Side-chain swaps in a minibinder against an archaeal flavodoxin-like domain-containing protein

Target sequence: MSDSSLLILFGSESGNAEDLASIAEKQAKSQGLSPTVKGMDEIEIGDLAGSKNVLIYCSTWGEGEMPDNAIDLWEAANGDSPPNLEGCNFAICALGDTSYEFFCQSGKDWDGWFEKQGATRVLDRLDCDVEYDDPAAEFTASALSIFASLGGGPQQNPMP

Starting binder sequence: GFESREAYEENKRRVKAEFHRRLEELRRYFAALPESEESVREFRERRAELEREMKEKGLSQII

Structure prediction before any mutation:
Amino acid sequence: MSDSSLLILFGSESGNAEDLASIAEKQAKSQGLSPTVKGMDEIEIGDLAGSKNVLIYCSTWGEGEMPDNAIDLWEAANGDSPPNLEGCNFAICALGDTSYEFFCQSGKDWDGWFEKQGATRVLDRLDCDVEYDDPAAEFTASALSIFASLGGGPQQNPMP
Amino acid sequence: GFESREAYEENKRRVKAEFHRRLEELRRYFAALPESEESVREFRERRAELEREMKEKGLSQII
Repeated sequence: MSDSSLLILFGSESGNAEDLASIAEKQAKSQGLSPTVKGMDEIEIGDLAGSKNVLIYCSTWGEGEMPDNAIDLWEAANGDSPPNLEGCNFAICALGDTSYEFFCQSGKDWDGWFEKQGATRVLDRLDCDVEYDDPAAEFTASALSIFASLGGGPQQNPMP
Repeated sequence: GFESREAYEENKRRVKAEFHRRLEELRRYFAALPESEESVREFRERRAELEREMKEKGLSQII
């Protein structure tokens, strides 16, 4: 993966996380990053190996379950040969509903898993309630700024 | 509170299936319309309403 690449993943039941991922892609392009948006059902767990920058939007279903499009990936993540993610930078925006016991559990699960696999959390996970537009927009701006500063952004003034 | 674990799991499956069926109907309806700020906002409002309705039927988090 090039230093400017950014893998944006969404886990979505209703499409809310997918909407956020689309917005993030547009903003990432405007900041000189090379984003790729994928549903969690469109990658294999091993594809994360060697990923430099990963941004995740993940909703939670029911009693803390993964959204349908993330189930197979999550099973693979907990399988026999999970990838080593040292060198990977990640940030996660979780969606949930504070009225329920397992608020944002899927995002919490991915957050812990990425760290366990050796990835570097570059921005604390955001746990969004149902009215997520403003906090998610602030999170996205912050995450993209960080990814751009880590050498994944435009090379505006190359080293002399 | 459900009468049995089987009744609880059946209700959960039924509500989830109904949610996905109705969400797909919303997606098809709005996909057939020209995209505009108004249609995107209306879709999101209808989706949120469906989510709230399904929560009232016994599913916990839907988002």

All structures and effects here come from computer predictions, and none has been confirmed by experiment.

What does H20->Q + K55->Q do to the starting binder?

Prediction: It is expected to be a much weaker binder. Binder H20 originally hydrogen-bonds to target E13, while K55 forms a salt bridge with target D97 and rests against Y100. The mutant cannot be placed reliably, so what the glutamines do is unknown.

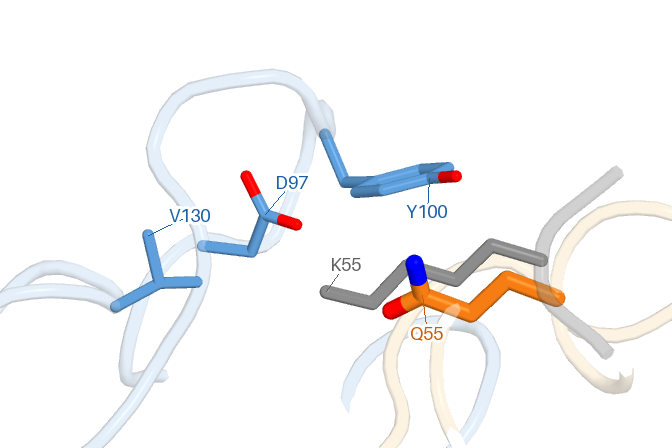
K55->Q near target D97, Y100 and V130, with the old side chain gray, the new one orange and target residues blue. Here and below, any dashes link polar atoms that lie close in one sampled model; the discussion ignores those that don't recur across predictions.

How does K16->R + E51->F compare with the start?

Prediction: It scores far below. The swaps alter the lysine that pairs with target E13 and D68 and remove the glutamate that hydrogen-bonds to target S14 and N16. Added bulk may matter, but no dependable complex emerges to show it.

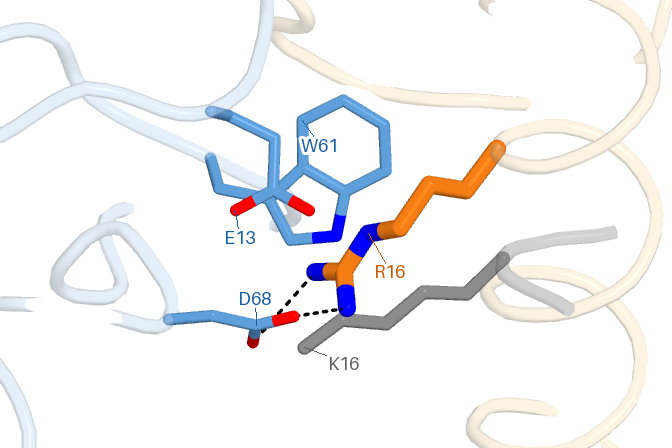
K16->R beside target E13, W61 and D68.

What follows from A48->D + S60->F?

Prediction: Predicted affinity rises, and this mutant becomes the working design. In the binder's terminal loop, S60 lies against target G62 and Y100, whereas F60 meets W61 and G62. Aromatic packing on the tryptophan is a plausible benefit, though D48, which makes no stable target contact, cannot be ruled out.

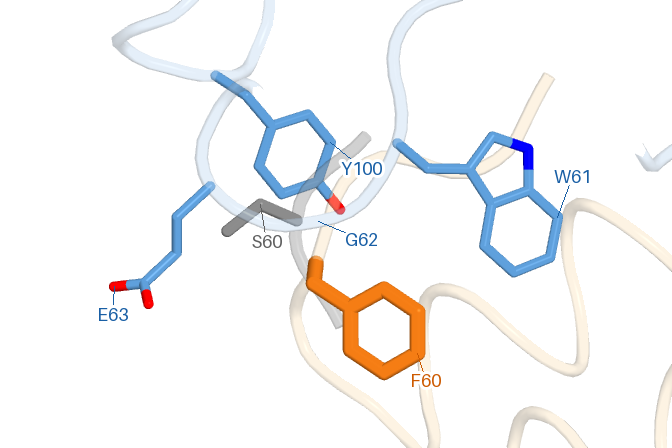
S60->F with target W61, G62, E63 and Y100.

How does K16->L + Q61->R + I63->S fare?

Prediction: Predicted affinity falls sharply. Binder L16 cannot keep the salt bridges to target E13 and D68. R61 trades glutamine's hydrogen bonds to the target backbone at G62, D97 and F102 for one to E63. S63 gives up the packing around target L95, V130 and Y132, and the binder shifts.

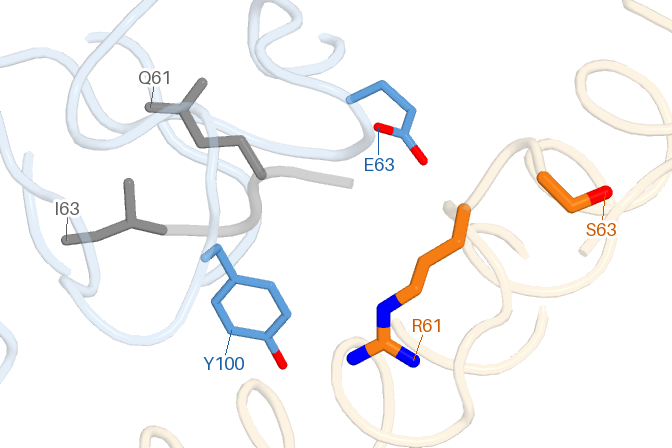
Q61->R + I63->S near target E63 and Y100, with the old binder overlaid on the new pose.

What is expected of Y8->R + F19->W + E51->K?

Prediction: It comes out far behind, with no trustworthy placement. In the working design, Y8 touches target E63, F19 sits against S14 and W61, and E51 bonds to S14 and N16. A larger ring and a reversed charge may fit poorly around target S14.

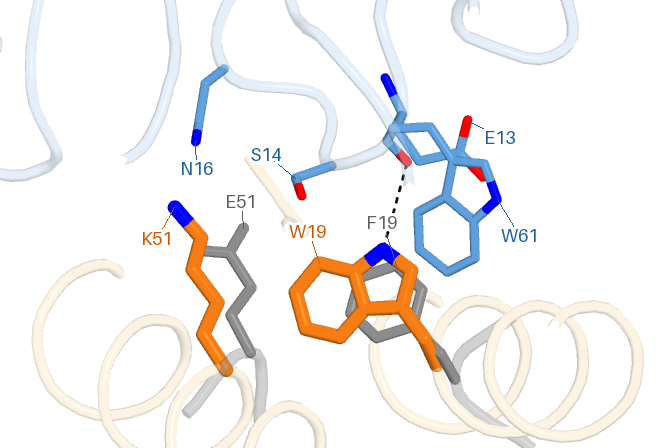
F19->W + E51->K near target E13, S14, N16 and W61.

Where does E51->N + K55->Q rank?

Prediction: It scores far below the working design. On the binder's second helix, the shorter N51 only grazes target S14 and N16, and Q55 touches target Y100 without the salt bridge to D97. Losing both polar attachments probably explains the drop.

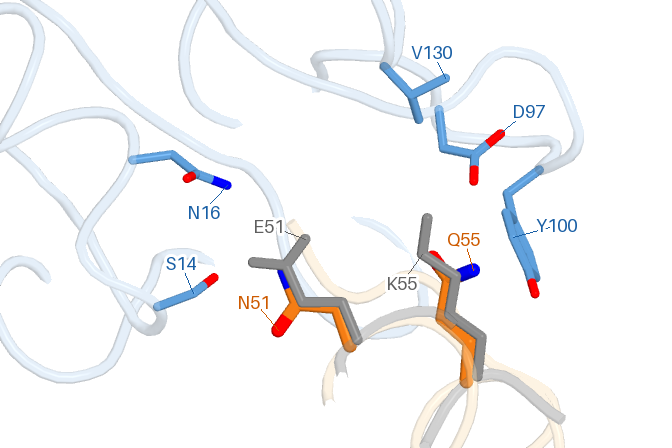
E51->N + K55->Q with target S14, N16, D97 and Y100.

What happens with R47->F + I62->V + I63->L?

Prediction: These swaps are expected to reduce affinity. Binder F47 loses arginine's hydrogen bonds to target S14 and N16 and its salt bridge to D19. The binder also repositions: V62 takes over the packing on target L95 and G96, while L63 moves to S14, G15 and W61.

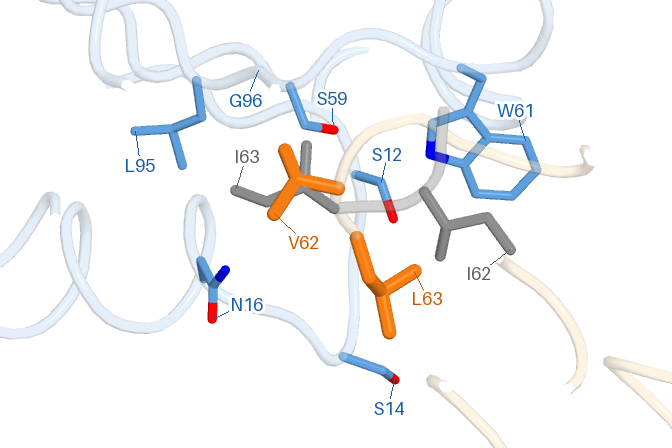
I62->V + I63->L among target S14, S59, W61, L95 and G96.

How does Y8->F + E51->N + Q61->N compare?

Prediction: A much weaker binder is expected, and its position is uncertain. Binder E51 normally reaches target S14 and N16, and Q61 the backbone of target D97 and F102. Asparagine may be too short to reproduce those bonds.

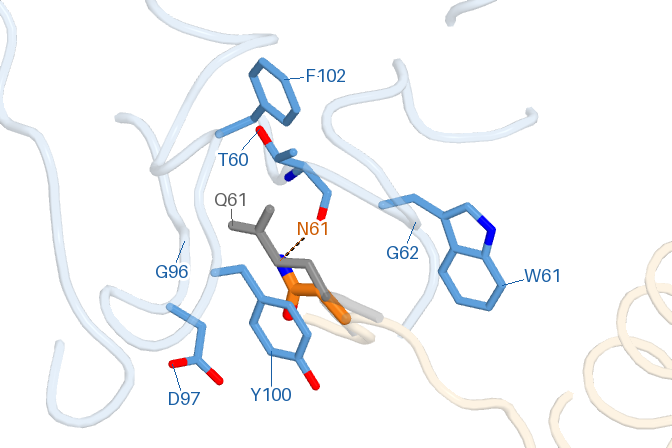
Q61->N near target T60, G62, D97, Y100 and F102.

What does Y8->F + L59->N do?

Prediction: It comes out ahead and becomes the working design. Binder F8 rests on target E63 as tyrosine did, and N59, like leucine, only brushes target Y100. Binder K55 gains packing on Y100 while the terminal loop sheds some contacts, leaving no clear explanation for the gain.

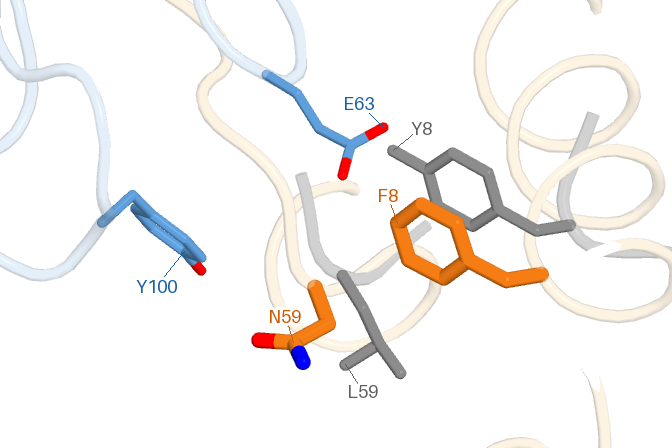
Y8->F + L59->N with target E63 and Y100.

What is the effect of K16->R + I62->F?

Prediction: Predicted affinity is essentially unchanged, so neither swap is kept. Binder R16 retains the salt bridge to target E13 and exchanges the one to D68 for packing there and a hydrogen bond to the M66 backbone. F62 still meets target W61 and adds E13. Both positions seem to tolerate these larger side chains.

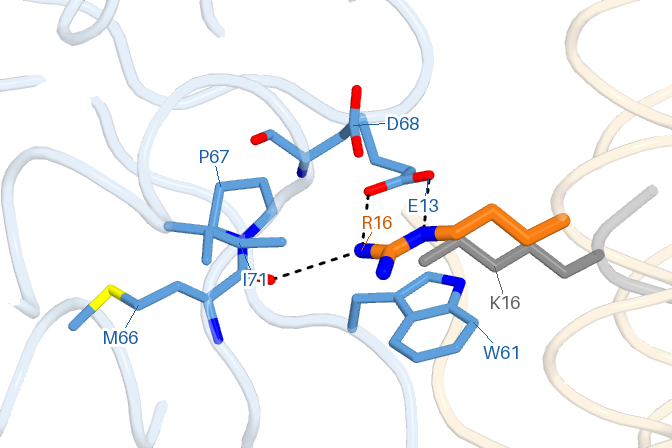
K16->R among target E13, W61, M66 and D68.

How does E9->R + K16->G + R47->L fare?

Prediction: Predicted affinity falls steeply. Replacing binder E9 removes a like charge near target E63, but G16 loses the salt bridges to target E13 and D68, and L47 the polar bonds to S14, N16 and D19. These losses probably outweigh any relief from repulsion.

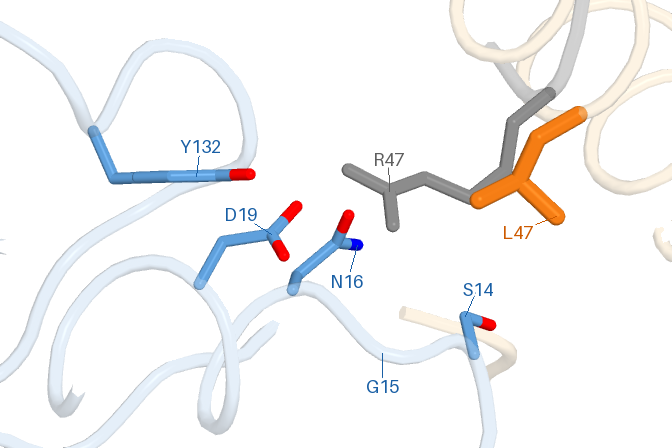
R47->L near target S14, N16 and D19.

What follows from R5->Q + K12->R + Q61->A?

Prediction: The mutant scores far below the working design. Binder positions 5 and 12 both lose salt bridges to target E63, although R12 still pairs with E65. A61 keeps its main-chain bond to target G62 but has no amide side chain for the backbone of D97, E101 and F102.

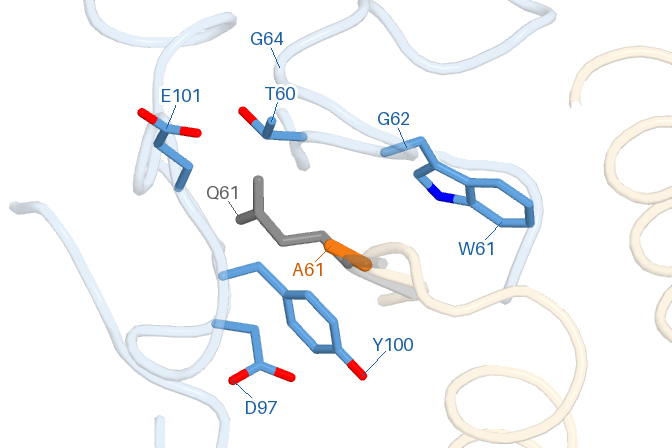
Q61->A with target G62, D97, Y100 and E101.

Where does N11->H + F19->M + E51->I rank?

Prediction: It scores above the working design and replaces it. Binder M19 keeps target W61 and touches E13 instead of S14. I51 packs against target S14 without glutamate's hydrogen bonds, and position 11 still makes no lasting contact. No single swap can be credited, but the E51 bonds appear dispensable in this setting.

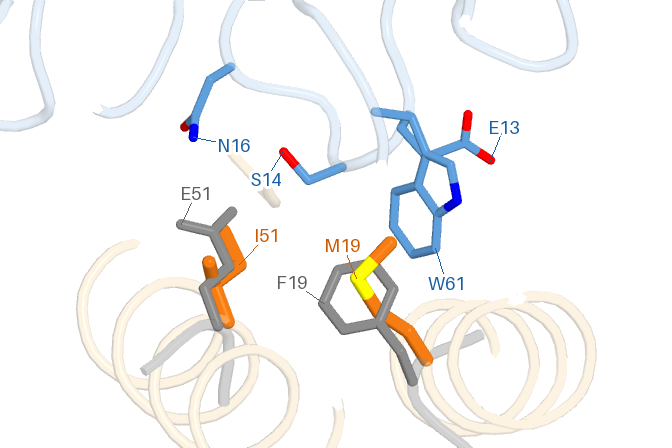
F19->M + E51->I beside target E13, S14, N16 and W61.

What happens with F8->L + R44->K?

Prediction: It scores about level and is not carried forward. Binder L8 has little contact with target E63, and K44 loses arginine's hydrogen bond to target Y132 and salt bridge to D133. Those contacts apparently contribute little.

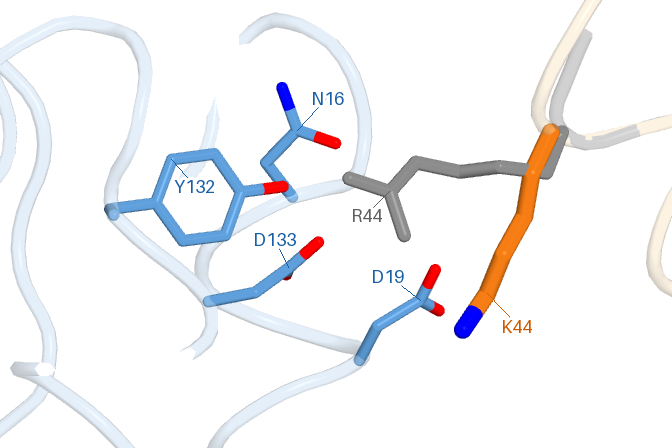
R44->K near target D19, Y132 and D133.

What is expected of M19->F + H20->Q + K55->Q?

Prediction: It is expected to be a weaker binder. Binder F19 meets target S14 in place of W61, and Q20 bonds to both E13 and D68. Q55 holds target D97 by a hydrogen bond rather than a salt bridge. Every mutant with K55->Q has fallen behind, suggesting the charge matters, though that swap never comes alone.

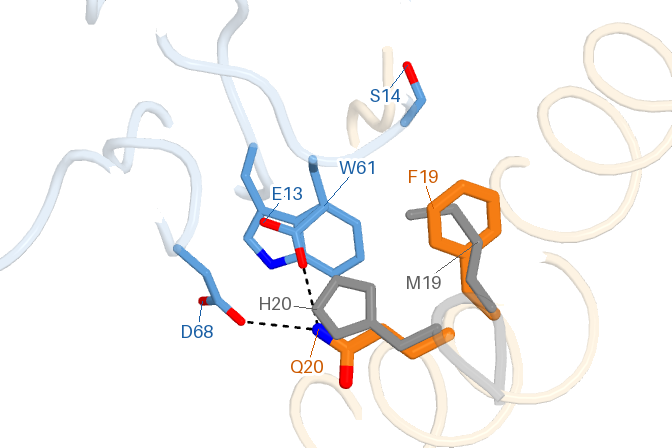
M19->F + H20->Q with target E13, S14, W61 and D68.

How does R44->K + D48->A + F60->H compare?

Prediction: It comes out far behind. Binder K44 again lets go of target Y132 and D133, A48 loses a faint touch on N16, and H60 still lies against W61 and G62. Since R44->K was tolerated earlier, position 48 or 60 is the likelier cause, though their contacts hardly explain so large a drop.

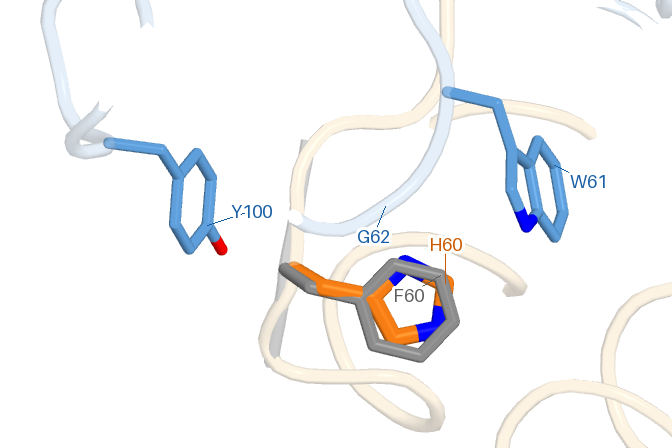
F60->H beside target W61, G62 and Y100.

What does K16->L + I63->Y do?

Prediction: The pair is expected to reduce affinity greatly, and no reliable arrangement is found. Leucine cannot replace the salt bridge from binder K16 to target D68, and tyrosine may be too bulky where I63 meets target L95, G96, V130 and Y132.

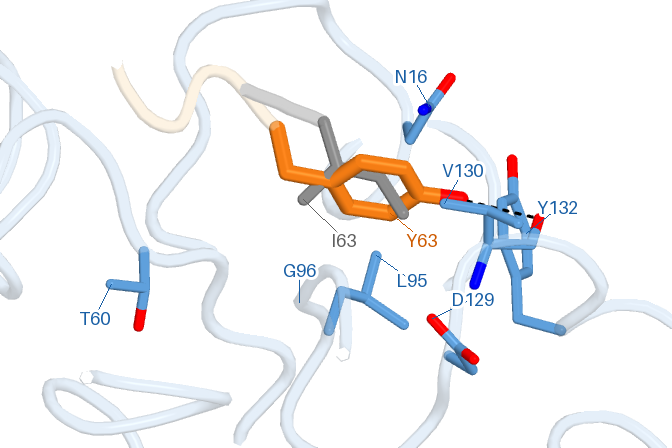
I63->Y among target L95, G96, V130 and Y132.

What is the effect of K12->Q + R47->E?

Prediction: Predicted affinity falls heavily, and the binder's placement is unresolved. Binder K12 had paired with target E63 and E65, and R47 with D19. Neutralizing one charge and reversing the other probably suits this acidic surface poorly.

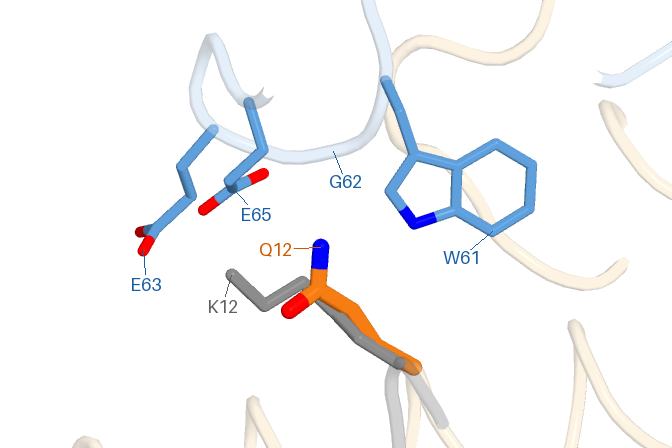
K12->Q near target W61, G62, E63 and E65.

How does H20->T + L23->Q + R27->F fare?

Prediction: It scores below the working design. Binder T20 loses the hydrogen bond to target E13, and F27 loses a light touch on S14 and G15. Q23 adds a bond to the target S14 backbone, apparently too little to compensate.

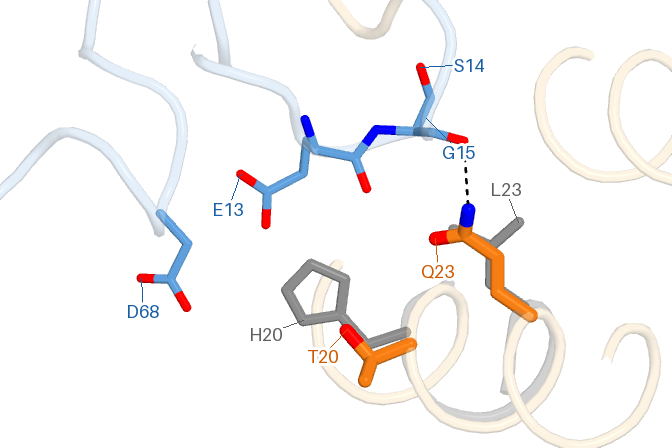
H20->T + L23->Q with target E13, S14, G15 and D68.

The best design carries Y8->F + N11->H + F19->M + A48->D + E51->I + L59->N + S60->F. Its interface is modelled with confidence, and its predicted affinity is far above that of the start.

Final binder sequence: GFESREAFEEHKRRVKAEMHRRLEELRRYFAALPESEESVREFRERRDELIREMKEKGNFQII

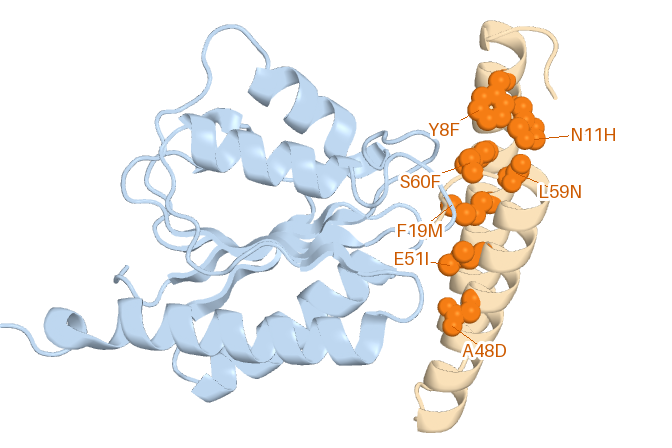
The final complex, with the target pale blue, the binder pale orange and side chains that differ from the start as orange spheres.

The predictions favor positive binder side chains facing the target's acids: K12 at E63 and E65, lysine or arginine at position 16 near E13 and D68, R47 at D19, and K55 at D97. They favor nonpolar packing around target W61 from binder M19, F60 and isoleucine or phenylalanine at 62, with I51 against target S14. In the terminal loop, they favor Q61 for bonding to the target backbone and I63 for the patch around target L95, V130 and Y132. Binder positions 8 and 44 appear more forgiving.

Because the swaps come in groups, these preferences are inferences. The changes to avoid are those that recur in mutants predicted to be weaker: removing or reversing the key positive charges, replacing H20 or Q61, and changing the size or shape of I63.